Client: The target is a bacterial CSD domain-containing protein: MAETQKQIPALRGTVLWFNHRRGYGFLKRADGEADLFVHYSGIDARGYRQLQPDQRVEFTVVAGEKGPMATNVRVVED

The starting antibody Fv, numbered sequentially along each chain, is: VH: QVQLQESGPGLVKPSETLSLTCAVSGYPFSKVLYKGWIRQPPGKGLEWIGSIFITGLTSYNPSLKSRVTISVDTSKNQFSLKLSSVTAADTAVYYCAGSTDHDNPLGNWGQGTLVTVSS VL: QSVLTQPPSVSAAPGQKVTISCSGSSSNIERKYVSWYQQLPGTAPKKLIYDDDERPSGIPDRFSGSKSGTSATLGITGLQTGDEADYYCGTEIEFLTWVFGGGTKLEIK

Structure prediction before any mutation:
């Protein structure tokens, strides 16, 4: 009996702000849900873990220790 | 400029719950990023109790975590502290603090309110 | 347990310069950003320095912050009698999580 894994679509949004000194910021979700916290460790940018305001991103939501947060965040071309 | 003011009972009996409110004014409450509680026992230093972020994310001092709740009432422009099962060791001046600037957390403090825990 | 260590007291004469140290570790000072607070007698703390060396609006430049390794320093020049206060260092050791030093009493002779 084979198990089928369902693919979970990445969410889209834009960077509201990212504080590079503290390593965190916030994303505005395209789906209209509440703004989402992002820590630099959740950014999928090999060797480069900064975000800039207004950048378009893809991400997933995970339950973090201090509430929901973004992970697998990557900048996407428009 | 954001302004903060603590309120609540100045005397609490041992084993009861200490409950304080911080009223926020001078800036839209919905835009206050950081909200926190700090205490200072008489003649002693500052002890961070906990913080709540604009999204509702919370963090608590591990030594107090089992007894502490911080909550927000946006309709009243207030956030609050509840500390359960108090003892004389919880006697302190309690400060609320906050900030609208993500570079400068806990940048603005209330005037403080003394809470005495006494039988 | 995360501990920030400050001298209990320092003293200096009006017009002089003083420094107040805050010692810790890589996990609470070296890799974090230090804030400094002034508490005048009978008043609430007031933030003097954030992000190691930045001053909030309205704080004069005779207050300065610096950091080297696991030690941070608050500098005060041109001391005035009104500077007599308790001074605290503090760090955000993780998001929304704070620790404070034990405080230093500055006496002006």
């Amino acid at each position: 009996m084979a198990e089928t894994q369902k693919q979970i679509p990445a969410l889209r949004g834009t960077v509201l702000w990212f504080n590079h000194r503290r390593g965190y910021g916030f994303l505005k979700r395209a789906d209209g849900e509440a703004d989402l916290f992002v820590h630099y460790s959740g950014i999928d940018a090999r060797g480069y873990r900064q975000l800039q305001p207004d950048q378009r991103v893809e991400f997933t939501v995970v339950a973090g220790e201090k509430g929901p947060m973004a992970t697998n965040v990557r900048v996407v071309e428009d | 400029q954001v302004q903060l003011q603590e309120s609540g009972p100045g005397l609490v009996k041992p084993s009861e719950t200490l409950s304080l409110t911080c009223a926020v004014s001078g800036y839209p409450f919905s835009k206050v990023l950081y909200k926190g509680w700090i205490r200072q026992p008489p003649g002693k230093g500052l002890e961070w109790i906990g913080s709540i972020f604009i999204t509702g994310l919370t963090s608590y001092n591990p030594s107090l975590k089992s007894r502490v709740t911080i909550s927000v009432d946006t309709s009243k422009n207030q956030f609050s502290l509840k500390l359960s099962s108090v003892t004389a060791a919880d006697t302190a001046v309690y400060y609320c603090a906050g900030s609208t600037d993500h570079d400068n957390p806990l940048g603005n403090w209330g005037q403080g309110t003394l809470v005495t825990v006494s039988s | 347990q995360s501990v920030l260590t400050q001298p209990p007291s320092v003293s200096a004469a009006p017009g002089q310069k003083v420094t107040i140290s805050c010692s810790g570790s890589s996990s609470n000072i070296e890799r974090k950003y230090v804030s400094w607070y002034q508490q005048l007698p009978g008043t609430a703390p007031k933030k003097l320095i954030y992000d190691d060396d930045e001053r909030p609006s309205g704080i004069p430049d005779r207050f300065s912050g610096s950091k080297s390794g696991t030690s941070a320093t608050l500098g005060i020049t041109g001391l005035q009698t009104g500077d007599e206060a308790d001074y605290y260092c503090g760090t955000e050791i993780e998001f929304l999580t704070w620790v404070f030093g034990g405080g230093t009493k500055l006496e002006i002779k």

Consultant: All structures and binding outcomes here are computational estimates, and none has been measured.

Client: The first round changes F to Y at heavy position 53. What happens?

Consultant: Predicted affinity increases, and this becomes the parent, the design we build on. Heavy F53 rests against target F26. Tyrosine keeps that contact and also packs against and hydrogen-bonds to target W17, so its hydroxyl plausibly helps.

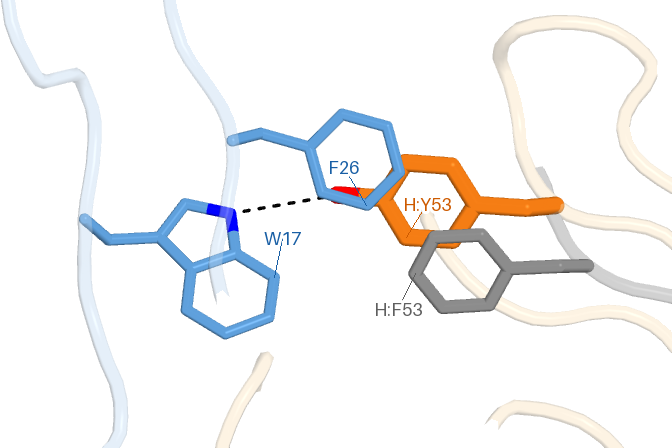
F to Y at heavy position 53 near target W17 and F26, with the old side chain gray, the new one orange and target residues blue. The close-ups each come from a single predicted structure, whose polar contacts are dashed; the description keeps to bonds found in a majority of the models.

Client: What about Y to W at light position 33?

Consultant: Predicted binding is about unchanged, so the parent stays. Both rings lie against target R21 and R22. Tryptophan loses the hydrogen bond to the R21 backbone, which its broader surface may offset.

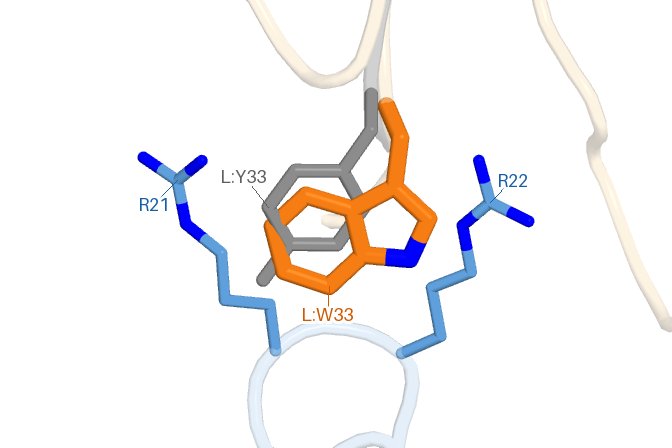
Y to W at light position 33, beside target R21 and R22.

Client: And S to Y at heavy position 59?

Consultant: That is expected to be a much weaker binder, and it is dropped. Serine sits against target K66. The variant cannot be placed reliably, so crowding by the ring is only a guess.

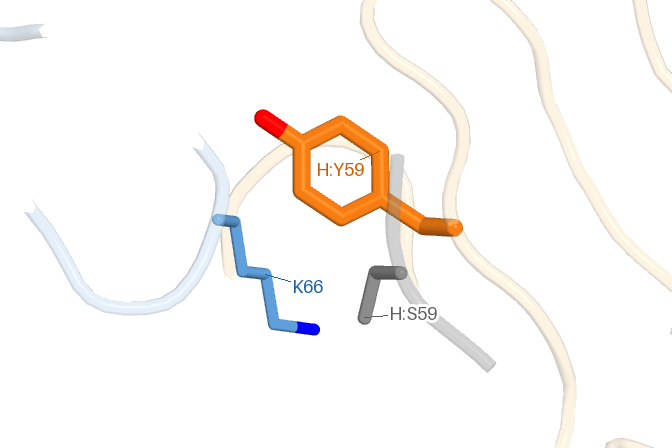
S to Y at heavy position 59, with target K66.

Client: How does H to Y at heavy position 102 fare?

Consultant: It is predicted to impair binding, so histidine stays. Both side chains touch target W17, and the contacts don't explain the difference.

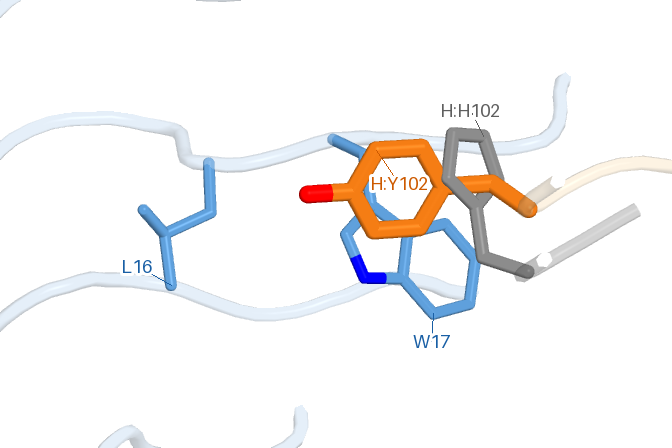
H to Y at heavy position 102, near target L16 and W17.

Client: This round pairs Y to L at heavy position 53 with T to W at light position 97.

Consultant: Predicted affinity decreases, and neither is kept. Heavy L53 still meets target F26 but loses W17. Light T97 only grazes target K66, and tryptophan finds no stable partner. Losing the aromatic contact with W17 is a plausible cause, but other contacts shift too, and the substitutions cannot be separated.

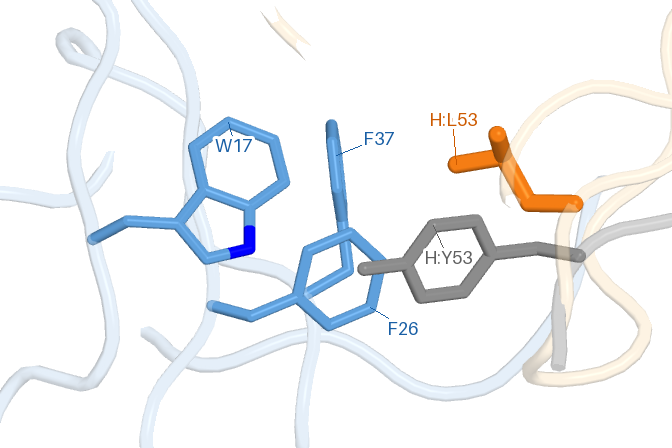
Y to L at heavy position 53, with target W17, F26 and F37.

Client: What does H to Q at heavy position 102 do?

Consultant: It leaves predicted affinity about level, and the parent stands. Glutamine stays against target W17 and gains a hydrogen bond to it, while heavy Y53 loses its own and light D51 and E54 lose bonds to target R21. These changes may cancel.

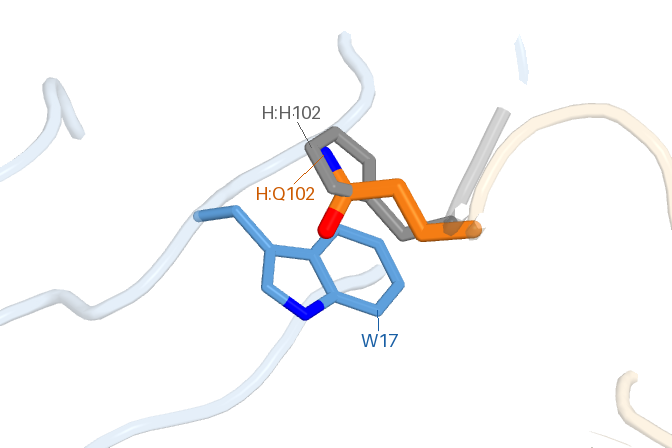
H to Q at heavy position 102, beside target W17.

Client: Next is L to M at heavy position 57.

Consultant: This is expected to be a much stronger binder, and it becomes the parent. Leucine touches target F26, F37 and G67; methionine keeps those and adds K66. Its flexible, unbranched side chain probably fits this aromatic surface more closely.

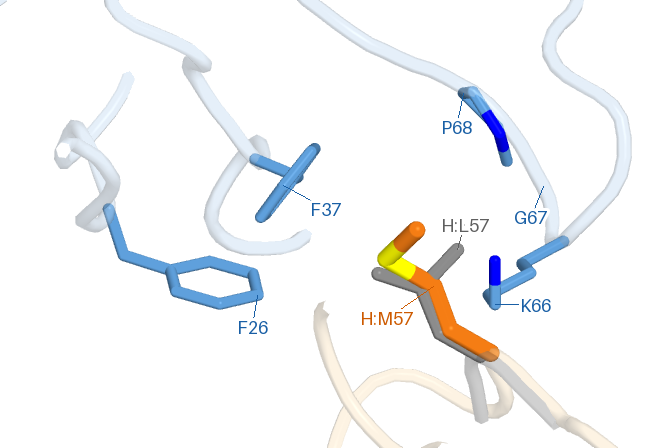
L to M at heavy position 57, among target F26, F37, K66, G67 and P68.

Client: And D to G at heavy position 103?

Consultant: Predicted affinity decreases, so aspartate stays. It hydrogen-bonds to target N19 and, through its backbone, to target R22, whereas glycine merely brushes R22. Removing the carboxylate likely costs a polar anchor and may loosen the loop.

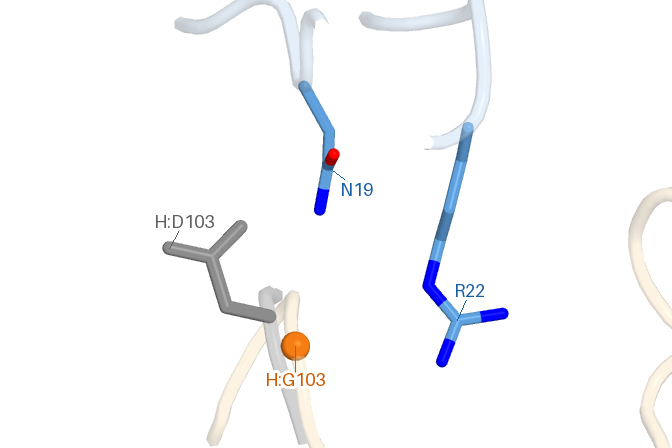
D to G at heavy position 103, with target N19 and R22.

Client: What about K to Y at light position 32 together with D to E at light position 51?

Consultant: The pair is predicted to improve binding, and both carry forward. Light K32 has no steady partner, while tyrosine lies against target R22. Light E51 gives up the aspartate's salt bridge to R22 and backbone hydrogen bond to target R21. Heavy D103 trades its hydrogen bonds for a salt bridge to R22. Replacing a positive charge with a ring beside arginines makes chemical sense, but neither substitution can be credited alone.

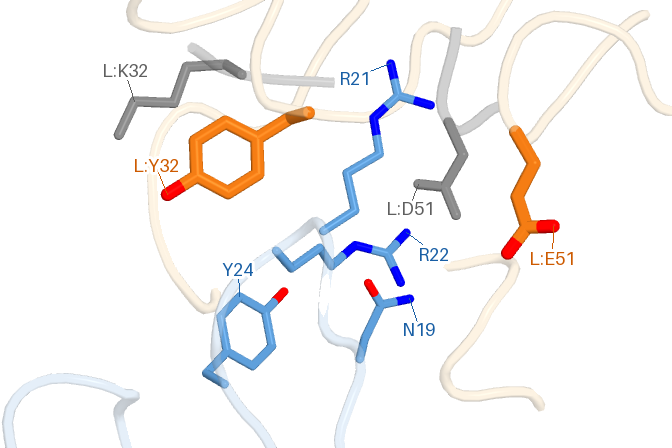
K to Y at light position 32 and D to E at light position 51, near target N19, R21, R22 and Y24.

Client: Then come T to R at heavy position 55 and R to E at light position 31.

Consultant: Predicted affinity decreases sharply, and both are discarded. Heavy T55 rests on target F26 and D35, and light R31 skims target R21, R22 and Y40; neither replacement holds a contact. Salt bridges from heavy D103 and light D52 to the target arginines also vanish. Either substitution could be responsible.

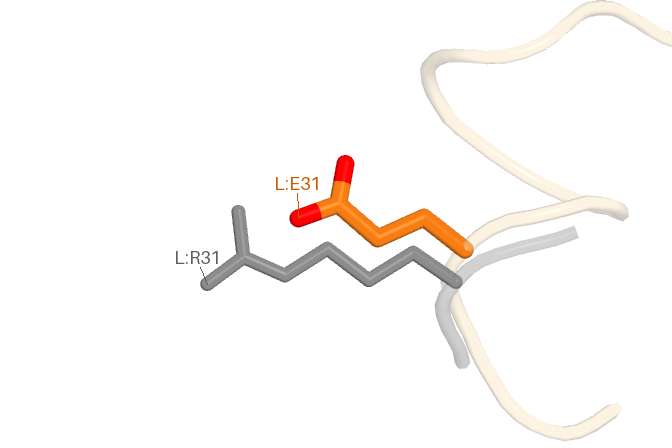
R to E at light position 31, with the old binder laid onto the new pose and no target residue close enough to draw.

Client: How about H to N at heavy position 102?

Consultant: It is expected to be a stronger binder and is the new parent. Asparagine keeps the contact with target W17 and adds a backbone hydrogen bond to target R22, while light Y33 gains one to target N19. Given the tyrosine and glutamine results, a compact side chain may let this loop settle better.

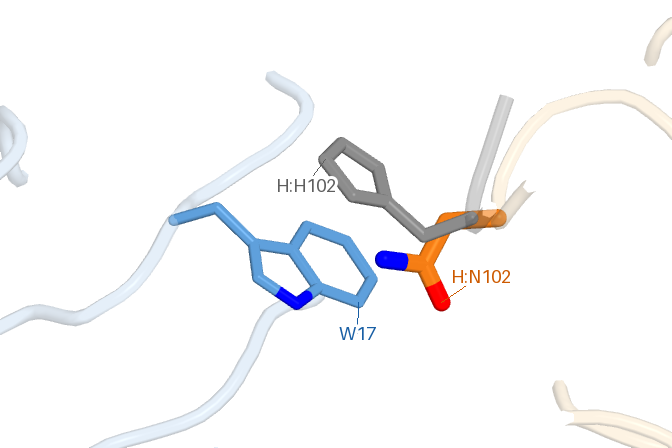
H to N at heavy position 102, beside target W17.

Client: This round combines T to S at heavy position 55 and M to L at heavy position 57.

Consultant: Together they are predicted to impair binding, so the parent stays. Serine keeps target F26 but loses D35. Leucine touches the same residues as methionine, including target K66, so reaching K66 cannot fully explain methionine's earlier advantage. Looser packing at either position could contribute.

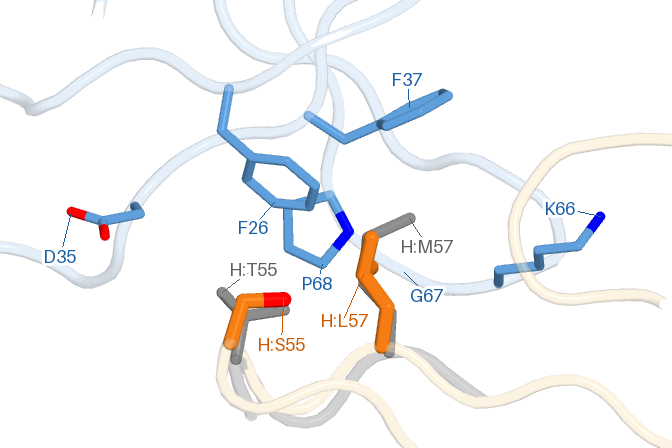
T to S at heavy position 55 and M to L at heavy position 57, with target F26, D35, F37 and K66.

Client: And D to G at light position 52?

Consultant: Expect a weaker binder; aspartate is retained. Glycine removes the salt bridge to target R21, and several neighbouring hydrogen bonds disappear. Light E51 gains a salt bridge to target R22, apparently too little to compensate.

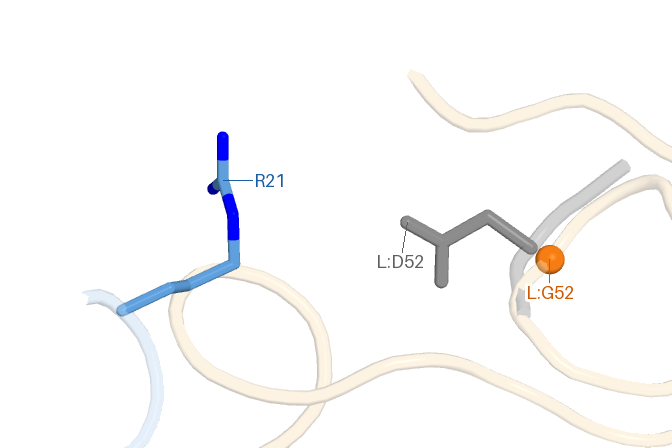
D to G at light position 52, near target R21.

Client: What follows from S to R at heavy position 59?

Consultant: It is predicted to impair binding severely and is dropped. Arginine keeps the contact with target K66 and hydrogen-bonds to its backbone, but heavy T58 loses its backbone pairing with K66, and heavy M57 loses target K66 and G67. Alongside the tyrosine result, this suggests there is little room here.

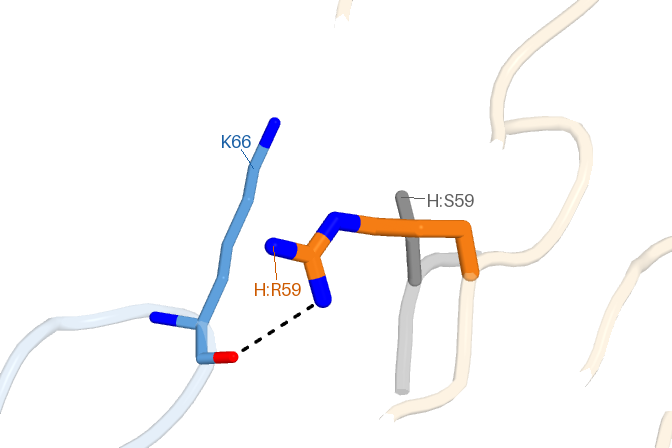
S to R at heavy position 59, beside target K66.

Client: What about F to Y at light position 95?

Consultant: Predicted affinity decreases greatly, so phenylalanine stays. It nestles against target Y24, F26 and F37. Tyrosine loses F26 while picking up target H39 and K66, and heavy M57 loses target G67. The hydroxyl may be unwelcome in this aromatic patch, displacing the ring.

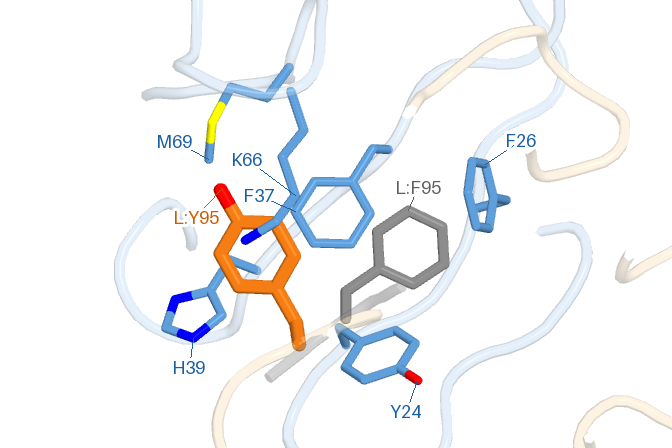
F to Y at light position 95, among target Y24, F26, F37, H39 and K66.

Client: And Y to F at light position 32?

Consultant: Predicted binding is essentially the same, and the parent keeps tyrosine. Both residues lie against target R22 and hydrogen-bond through their backbone to target R21, so the hydroxyl appears dispensable.

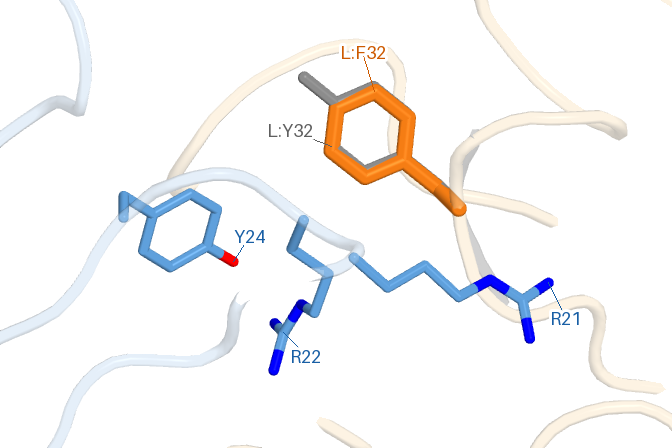
Y to F at light position 32, with target R21, R22 and Y24.

Client: Which design comes out best overall?

Consultant: The one carrying heavy Y53, M57 and N102 with light Y32 and E51. It is expected to be a much stronger binder than the start, and its interface is modelled with confidence: VH: QVQLQESGPGLVKPSETLSLTCAVSGYPFSKVLYKGWIRQPPGKGLEWIGSIYITGMTSYNPSLKSRVTISVDTSKNQFSLKLSSVTAADTAVYYCAGSTDNDNPLGNWGQGTLVTVSS VL: QSVLTQPPSVSAAPGQKVTISCSGSSSNIERYYVSWYQQLPGTAPKKLIYEDDERPSGIPDRFSGSKSGTSATLGITGLQTGDEADYYCGTEIEFLTWVFGGGTKLEIK

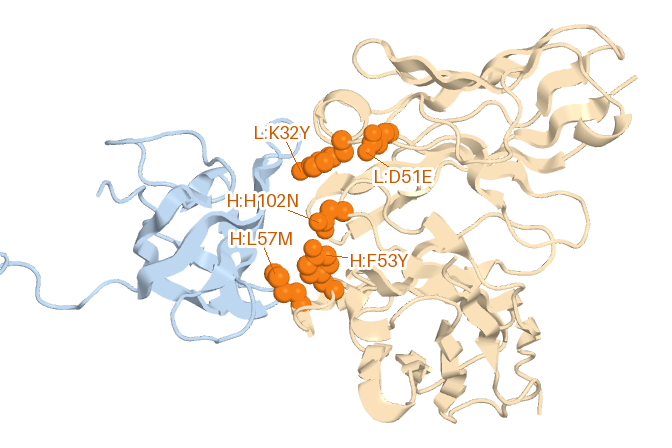
The whole final complex, with the target pale blue, the binder pale orange and side chains that differ from the start as orange spheres.

Client: So what does this target want from a binder?

Consultant: The predictions favor close hydrophobic packing over target F26 and F37, from methionine at heavy 57 and phenylalanine at light 95, with tyrosine at heavy 53 and threonine at heavy 55 also covering F26. They prefer compact side chains nearby: asparagine at heavy 102 against target W17, and serine at heavy 59 against target K66.

Around target R21 and R22, they favor acids at heavy 103 and light 52, and aromatic rings at light 32 and 33, where ring identity seems less important. Light E92 also forms a modelled salt bridge, though no round tests it. They argue against bulk at heavy 59 or 102, a hydroxyl on the light 95 ring, and replacing the acidic anchors with glycine.